# Nanobody mutations against a YgiT-type zinc finger protein

The starting design is a 116-residue nanobody (VHH) that meets its target, a YgiT-type zinc finger domain-containing protein, with all three CDR loops. All structures and binding effects here come from modeling, and none has been tested by experiment.

Target sequence: MMPFTQCPVCSGELAEKQVEKLLRGGCHTAMICVPAEVCLHCGERLYSQDIVRRFEQIRTKLQRQEVSEFQPLGQSFRVAESGLTYDHA

Starting design: EVQLVESGGGLVQAGGSLGLSCSASGLDFEYSIMGWYRQAPGKQREFVARIAPSGATAYADTVKGRFTISRDNAKNTVYLQMNSLKPEDTAVYYCSSFIFRSNEYWGQGTLVTVSS

This is the structural model for those sequences.
């Protein structure tokens, strides 16, 4: 096993941070906060295997619309293109 | 179970080109950092190229401008295009895959021989 001590892309310093990850499936989006090693130079995020497996489980639930266990955060909207008007005020 | 299978190795004349591929299974390829390493007889295994999930790449100085790494997430495959090959490029080429703090996985290797 050879874990990285530096960013594998740019050799920059890695720092552990809590990051927000948005996951989309079907018509749903979920947000989860997870730990990641983040390169302070290029911003590349490195996730553990367990966290990646959790992302895939969540994405699968979103694709299947199995979201009853998720806490709603708010609403998202689609802007209708034909509904926009120019205001000359 | 994770499997990495390299292909595309062979004998090629100096100045020629060769494309390697590595098929991955049993891992979350989309989030994996993929890489190529090589080992010549009697030498230590050395880094050749790496590609991050974002698509960002890194190369060893000895291959920059001649080798190109790419990935196809839909096919769970990473590629190494090798151009302007030199006898010094003769080695067994290994595919690697890892996610941070996970075990690093290796293929069995594919032999590339560059004749002068």
């Amino acid at each position: 096993m050879m874990p990285f001590t530096q960013c594998p892309v740019c050799s920059g310093e890695l720092a552990e941070k809590q990051v927000e990850k948005l996951l989309r499936g079907g018509c749903h989006t979920a947000m989860i906060c997870v730990p990641a090693e983040v390169c302070l130079h290029c911003g590349e995020r490195l996730y553990s295997q367990d966290i990646v497996r959790r992302f895939e489980q969540i994405r699968t639930k979103l694709q299947r619309q199995e979201v009853s266990e998720f806490q709603p955060l708010g609403q998202s909207f689609r802007v209708a293109e034909s509904g926009l008007t120019y205001d000359h005020a | 179970e994770v499997q990495l299978v390299e292909s595309g190795g062979g004998l090629v004349q100096a100045g020629g080109s060769l494309g390697l591929s590595c098929s991955a299974s049993g891992l979350d390829f989309e989030y994996s950092i993929m890489g190529w390493y090589r080992q010549a007889p009697g030498k230590q295994r050395e880094f050749v190229a790496r590609i991050a999930p974002s698509g960002a790449t890194a190369y060893a100085d000895t291959v920059k401008g001649r080798f190109t790494i790419s990935r196809d997430n839909a096919k769970n495959t990473v590629y190494l295009q090798m151009n302007s090959l030199k006898p010094e490029d003769t080695a067994v080429y290994y595919c690697s895959s890892f996610i941070f703090r996970s075990n690093e996985y290796w293929g069995q290797g594919t032999l590339v021989t560059v004749s002068s």

Numbering runs sequentially along each chain, without an antibody scheme. The binder's CDR1 lies against a helical face of the target, with Y31 on target Y47, V52 and F55. CDR2 reaches target P8 through R50 and target E44 through A52 and S54. In CDR3, I99 rests on target V52, F100 covers target E37, L46 and Y47, and R101 forms a salt bridge with target E37.

## Round 1: R50M

The binder is altered by R50M, and its predicted grip on the target loosens. R50 lies against target P8 and hydrogen-bonds to its backbone, whereas the mutant cannot be placed reliably. Methionine is similarly long but cannot donate that bond, which may explain the loss. The starting design stays.

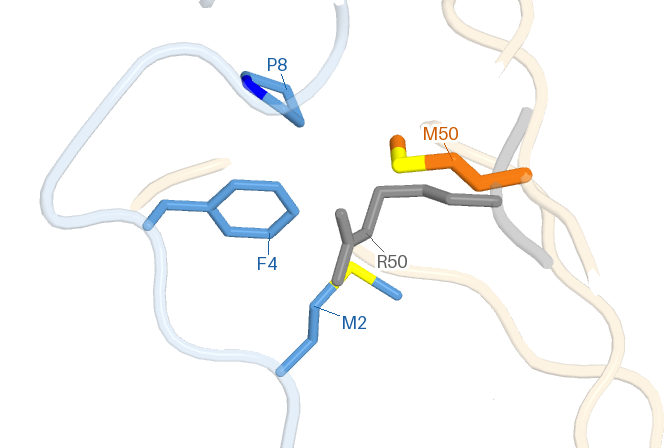
R50M near target M2, F4 and P8, with the old side chain gray, the new one orange and target residues blue. Only one of the repeated predictions is pictured each time, with dashes for its possible hydrogen bonds; the text follows the consensus of the predictions, so the two can differ.

## Round 2: I99N

Carrying I99N, the modeled complex appears less stable than the best design so far. I99 makes a hydrophobic contact with target V52, for which a polar amide is probably a poor substitute. The mutant's position is uncertain, and I99 is kept.

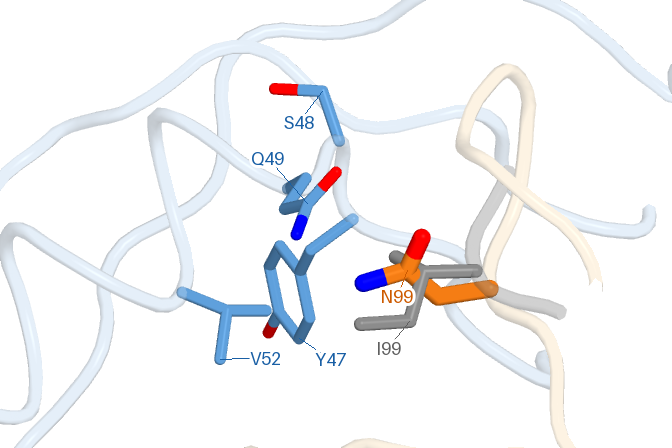
I99N beside target Y47, S48, Q49 and V52.

## Round 3: R50Q and F98P

Predicted binding under R50Q and F98P is impaired, and no clear binding mode emerges. Glutamine may be too short for R50's bond to target P8. Proline removes the CDR3 ring that touches target F4 and also constrains the backbone. Either could be responsible, and neither is kept.

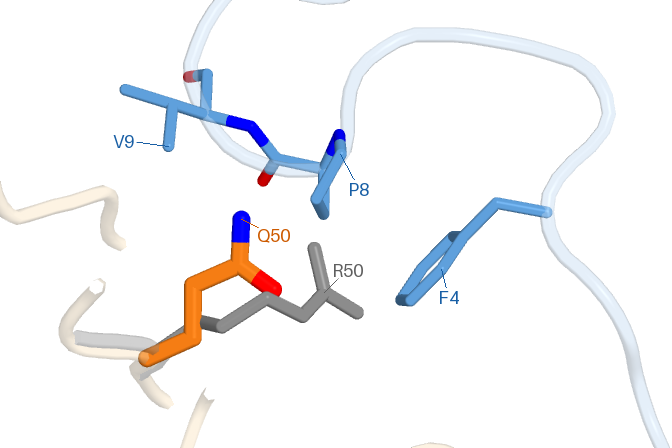
R50Q laid onto the earlier design's pose, with target F4, P8 and V9.

## Round 4: E30Q

With E30Q in CDR1, the computed grip tightens. E30 forms a salt bridge with target R59 but also sits near the like-charged target E56. Neutral Q30 only grazes both, while binder Y31 gains packing and a hydrogen bond with E56, and the backbone of binder S54 bonds to target E44. Relieving the repulsion seems to be worth more than the salt bridge. This becomes the best design so far.

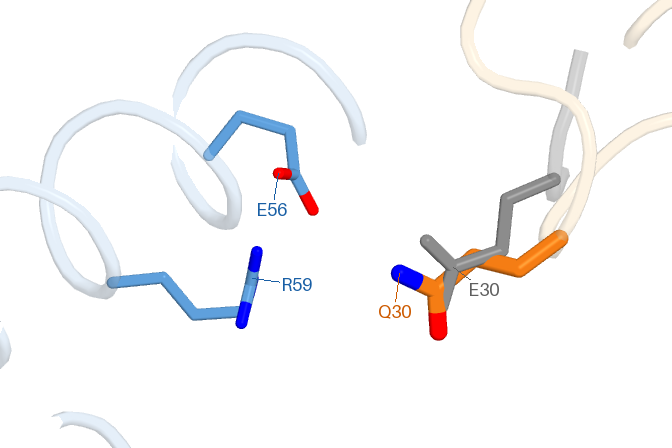
E30Q with target E56 and R59.

## Round 5: R50K and F100T

Carrying R50K and F100T, the modeled complex appears much less stable, with no dependable arrangement. Lysine keeps the charge but lacks the guanidinium group R50 offers the target P8 backbone. Threonine is probably too small for the patch F100 now covers: target F4, L14, E37 and L46. Both are dropped.

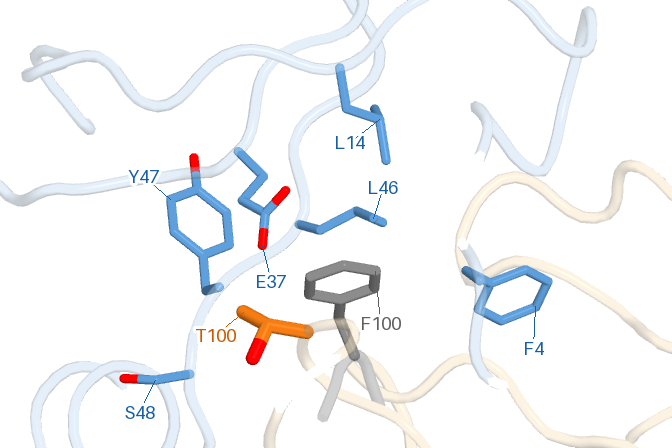
F100T among target F4, L14, E37, L46, Y47 and S48.

## Round 6: R50Q and A58F

Predicted binding under R50Q and A58F is severely impaired, and the pair is discarded. Arginine is again missing from its place at target P8, and a bulky ring may crowd target V9, where the small A58 sits. The model finds no convincing fit that would separate these explanations.

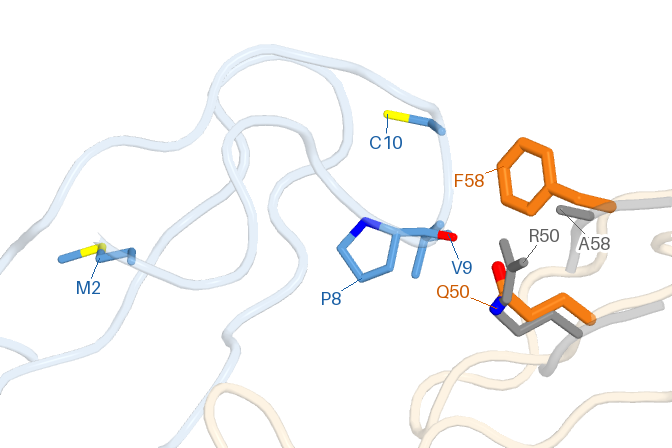
R50Q and A58F near target M2, P8, V9 and C10.

## Round 7: I33F and I99G

The binder takes I33F and I99G, and its expected grip loosens. I33 rests on target P8, and I99 on target Q49 and V52. Phenylalanine may overfill the first site while glycine empties the second, but the mutant's placement is too doubtful to tell. Both isoleucines remain.

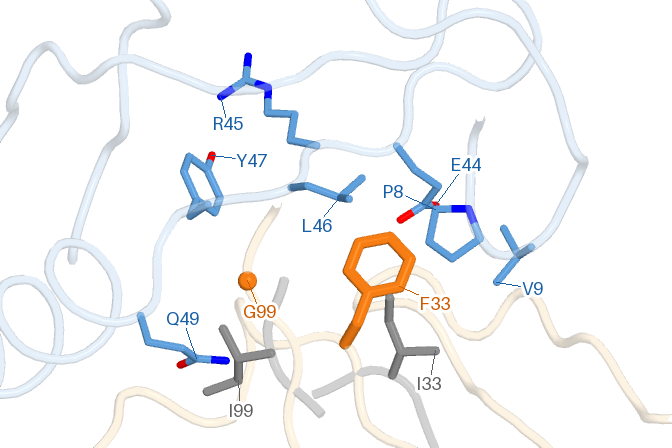
I33F and I99G with target P8, V9, E44, R45, L46, Y47 and Q49.

## Round 8: A58G and F98W

With A58G and F98W, the modeled complex appears less stable and lacks a well-defined orientation. Glycine removes the methyl group against target V9, and tryptophan enlarges a residue that only brushes target P8. These light contacts do not reveal the cause, and neither mutation is retained.

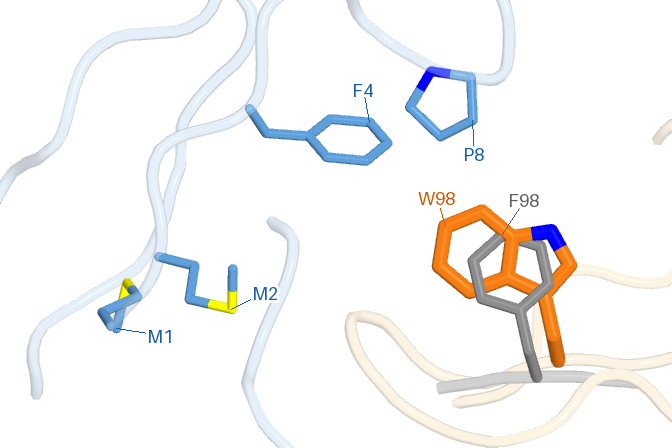
F98W near target M1, M2, F4 and P8.

## Round 9: F100Q and S102L

Computed binding under F100Q and S102L is strongly impaired, leaving the docking unresolved. Glutamine brings a polar group to the mostly hydrophobic patch of target F4, L14 and L46. Leucine adds bulk where S102 just reaches target Q49. Both could contribute, and both are dropped.

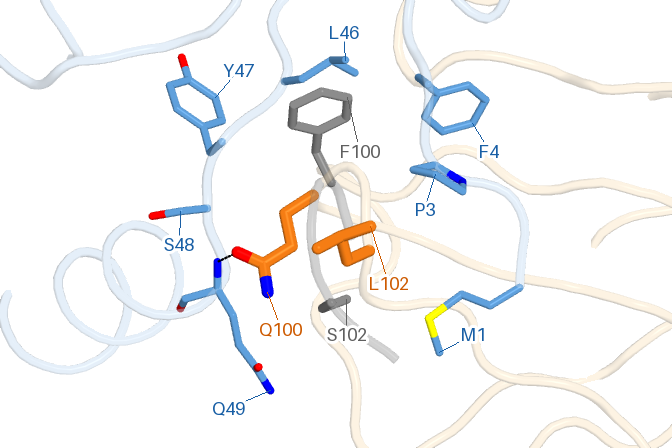
F100Q and S102L with target M1, P3, F4, L46, Y47, S48 and Q49.

## Round 10: I99V and F100P

Altered by I99V and F100P, the binder has a much looser predicted grip and no trustworthy placement. Valine shortens the side chain against target Q49 and V52. Proline removes the ring over target L46 and may reshape CDR3. The pair is dropped, with valine's own effect unknown.

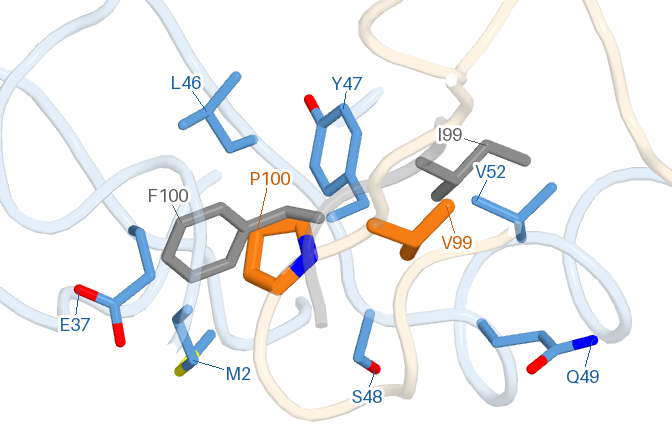
F100P and I99V with target M2, E37, L46, Y47, S48, Q49 and V52.

## Round 11: I99T and E104Y

Carrying I99T and E104Y, the modeled complex appears far less stable, and its geometry is unclear. Threonine is branched like isoleucine but smaller and more polar, probably a poor match for target V52. E104 has no lasting target contact, though replacing it could affect the loop indirectly. Neither is kept.

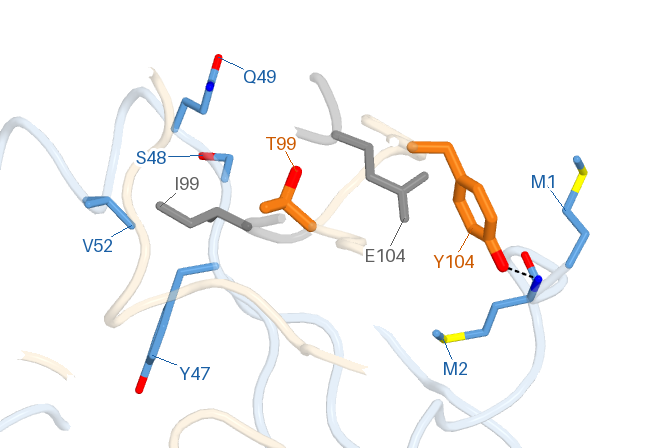
I99T and E104Y with target M1, M2, Y47, S48, Q49 and V52.

## Round 12: R50K and F100Y

Predicted binding under R50K and F100Y is impaired, again without a credible pose. Lysine may miss the bond to target P8, and tyrosine adds a hydroxyl near target F4, L14 and L46. The loss is smaller than with R50K and F100T, suggesting that a ring serves better than threonine at this position. The E30Q design stays.

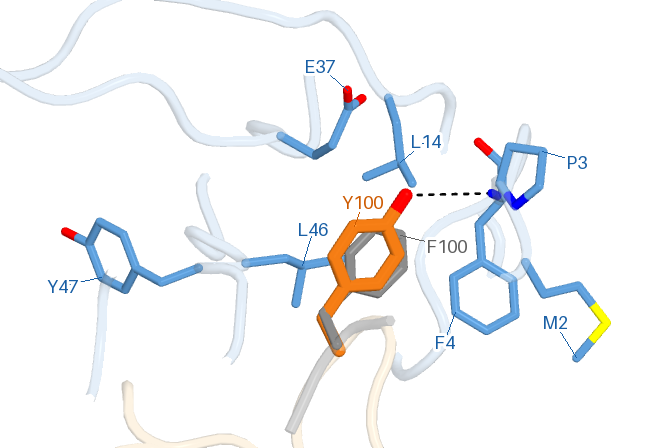
F100Y among target M2, P3, F4, L14, E37, L46 and Y47.

## Round 13: F100L

With F100L, the computed grip stays about as it was. Leucine gives up target F4 and L14, keeps E37 and L46, adds Y47 and S48, and forms a backbone-to-backbone hydrogen bond with target Q49. Binder I33 and R50 take up contact with target F4, and I33 also reaches target L46, while binder Y31 loses target E56. Gains and losses seem to cancel, so aromaticity appears dispensable here. The best design so far is unchanged.

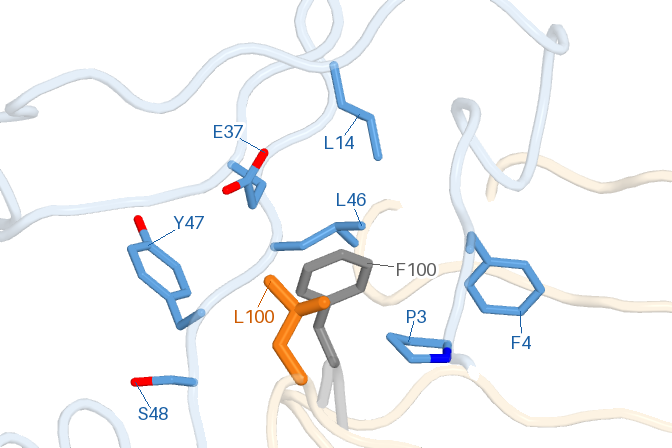
F100L among target P3, F4, L14, E37, L46, Y47 and S48.

## Round 14: A52G and S102G

Carrying A52G and S102G, the modeled complex appears far more stable than the best design so far. Binder A52 rests against target E44, whereas G52 only skims target V9 and E44. G102, like the serine, hardly reaches target Q49.

The new contacts lie elsewhere: binder Y31 trades target E56 for K21 and Y47, and binder I33 gains target V9. The glycines may let the loops settle more snugly, but neither can be credited alone. Both are carried forward.

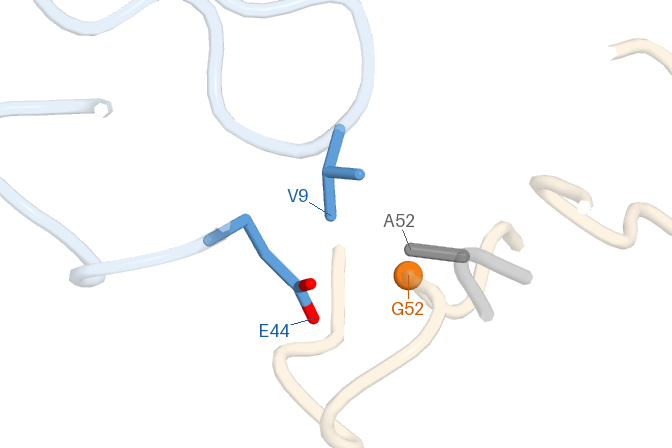
A52G beside target V9 and E44.

## Round 15: D28T and Y31R

Predicted binding under D28T and Y31R is greatly impaired. T28 removes a like charge near target E56 but loses D28's contact with target V52. Y31 spans target K21, Y47, V52 and F55, while R31 reaches only Q49 and V52.

Binder I33 also loses target L46, and binder I99 loses target Q49 and V52. New contacts from binder Q30, R50 and P53 apparently do not compensate. Loss of the aromatic ring is a plausible cause, though it is not isolated, and the pair is discarded.

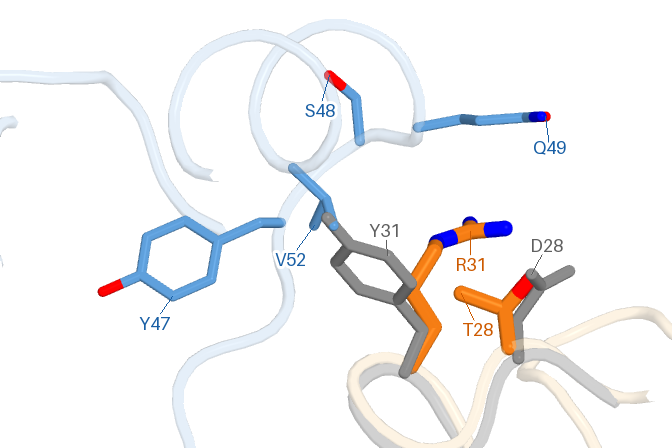
Y31R and D28T, with the old binder laid onto the new pose, near target Y47, S48, Q49 and V52.

## Round 16: F100L and R101M

The binder is altered by F100L and R101M, and its predicted grip tightens. L100 gives up target P8 and L14, keeps E37 and L46, and gains F4 and the backbone bond to target Q49. R101, by now only glancing off target M2, P3, F4 and E37, gives way to a methionine that nestles against target M2 and S48. Binder I99 also gains target S48.

A nonpolar side chain plausibly suits this spot better than a charge without a firm partner. F100L alone was neutral, which points toward R101M, but that comparison lacked the two glycines. Both mutations are kept.

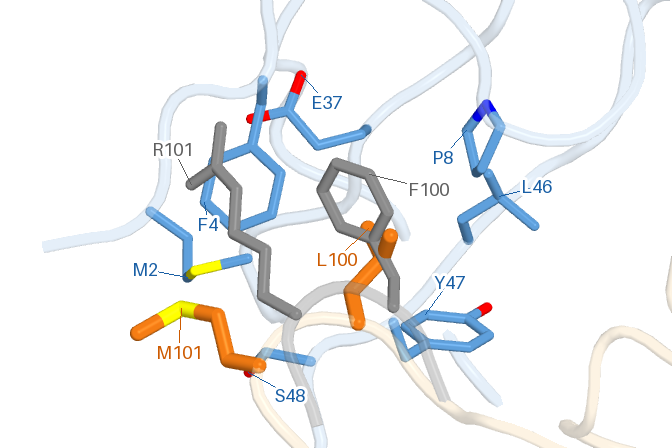
F100L and R101M with target M2, F4, P8, E37, L46, Y47 and S48.

## Round 17: L100W

With L100W, the modeled complex appears less stable. Tryptophan retains target F4, E37 and L46 and adds P8, L14 and Y47, but the backbone bond to target Q49 disappears. Binder P53 also loses target L46, and binder I99 loses target S48. The large ring may displace the loops, costing more than its wider contact returns. L100 stays.

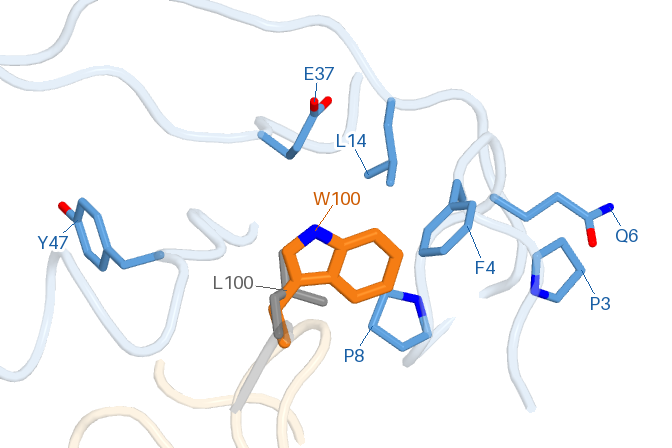
L100W among target P3, F4, Q6, P8, L14, E37 and Y47.

## The resulting design

The best design overall comes from round 16 and carries E30Q, A52G, F100L, R101M and S102G. It is predicted to bind far better than the starting design, with moderate confidence in the modeled interface.

Final design: EVQLVESGGGLVQAGGSLGLSCSASGLDFQYSIMGWYRQAPGKQREFVARIGPSGATAYADTVKGRFTISRDNAKNTVYLQMNSLKPEDTAVYYCSSFILMGNEYWGQGTLVTVSS

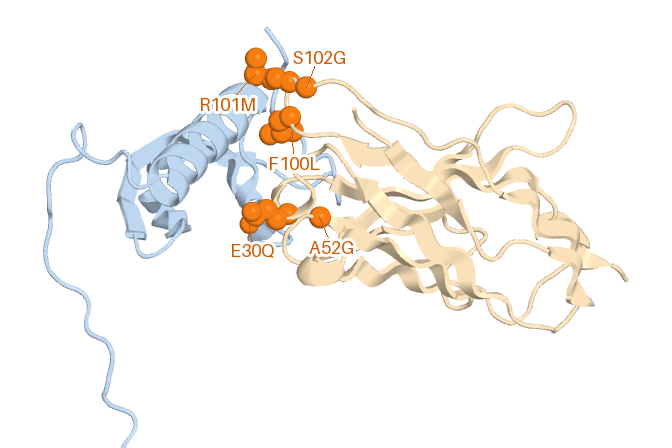
The whole final complex, with the target pale blue, the binder pale orange and side chains that differ from the start as orange spheres.

## What this target wants from a binder

The predictions favor hydrophobic packing supported by a few hydrogen bonds. In CDR1, Y31 lays an aromatic ring across target K21, Y47, V52 and F55, and I33 covers target P8, V9 and L46. Position 30, near target E56, does better with neutral glutamine than with glutamate. In CDR2, R50 bonds to the target P8 backbone, and every variant replacing it fares worse. Binder residues 54 to 56 hydrogen-bond to target E44.

In CDR3, the models favor isoleucine at 99 against target V52, and leucine or phenylalanine at 100 over target L46. Methionine at 101, against target M2 and S48, is favored in combination with L100, and glycines at 52 and 102 are favored as a pair.

The predictions argue against losing R50, making 99 polar or putting tryptophan at 100. Evidence from paired mutations also cautions against replacing Y31, shrinking 99, and using polar residues or proline at 100.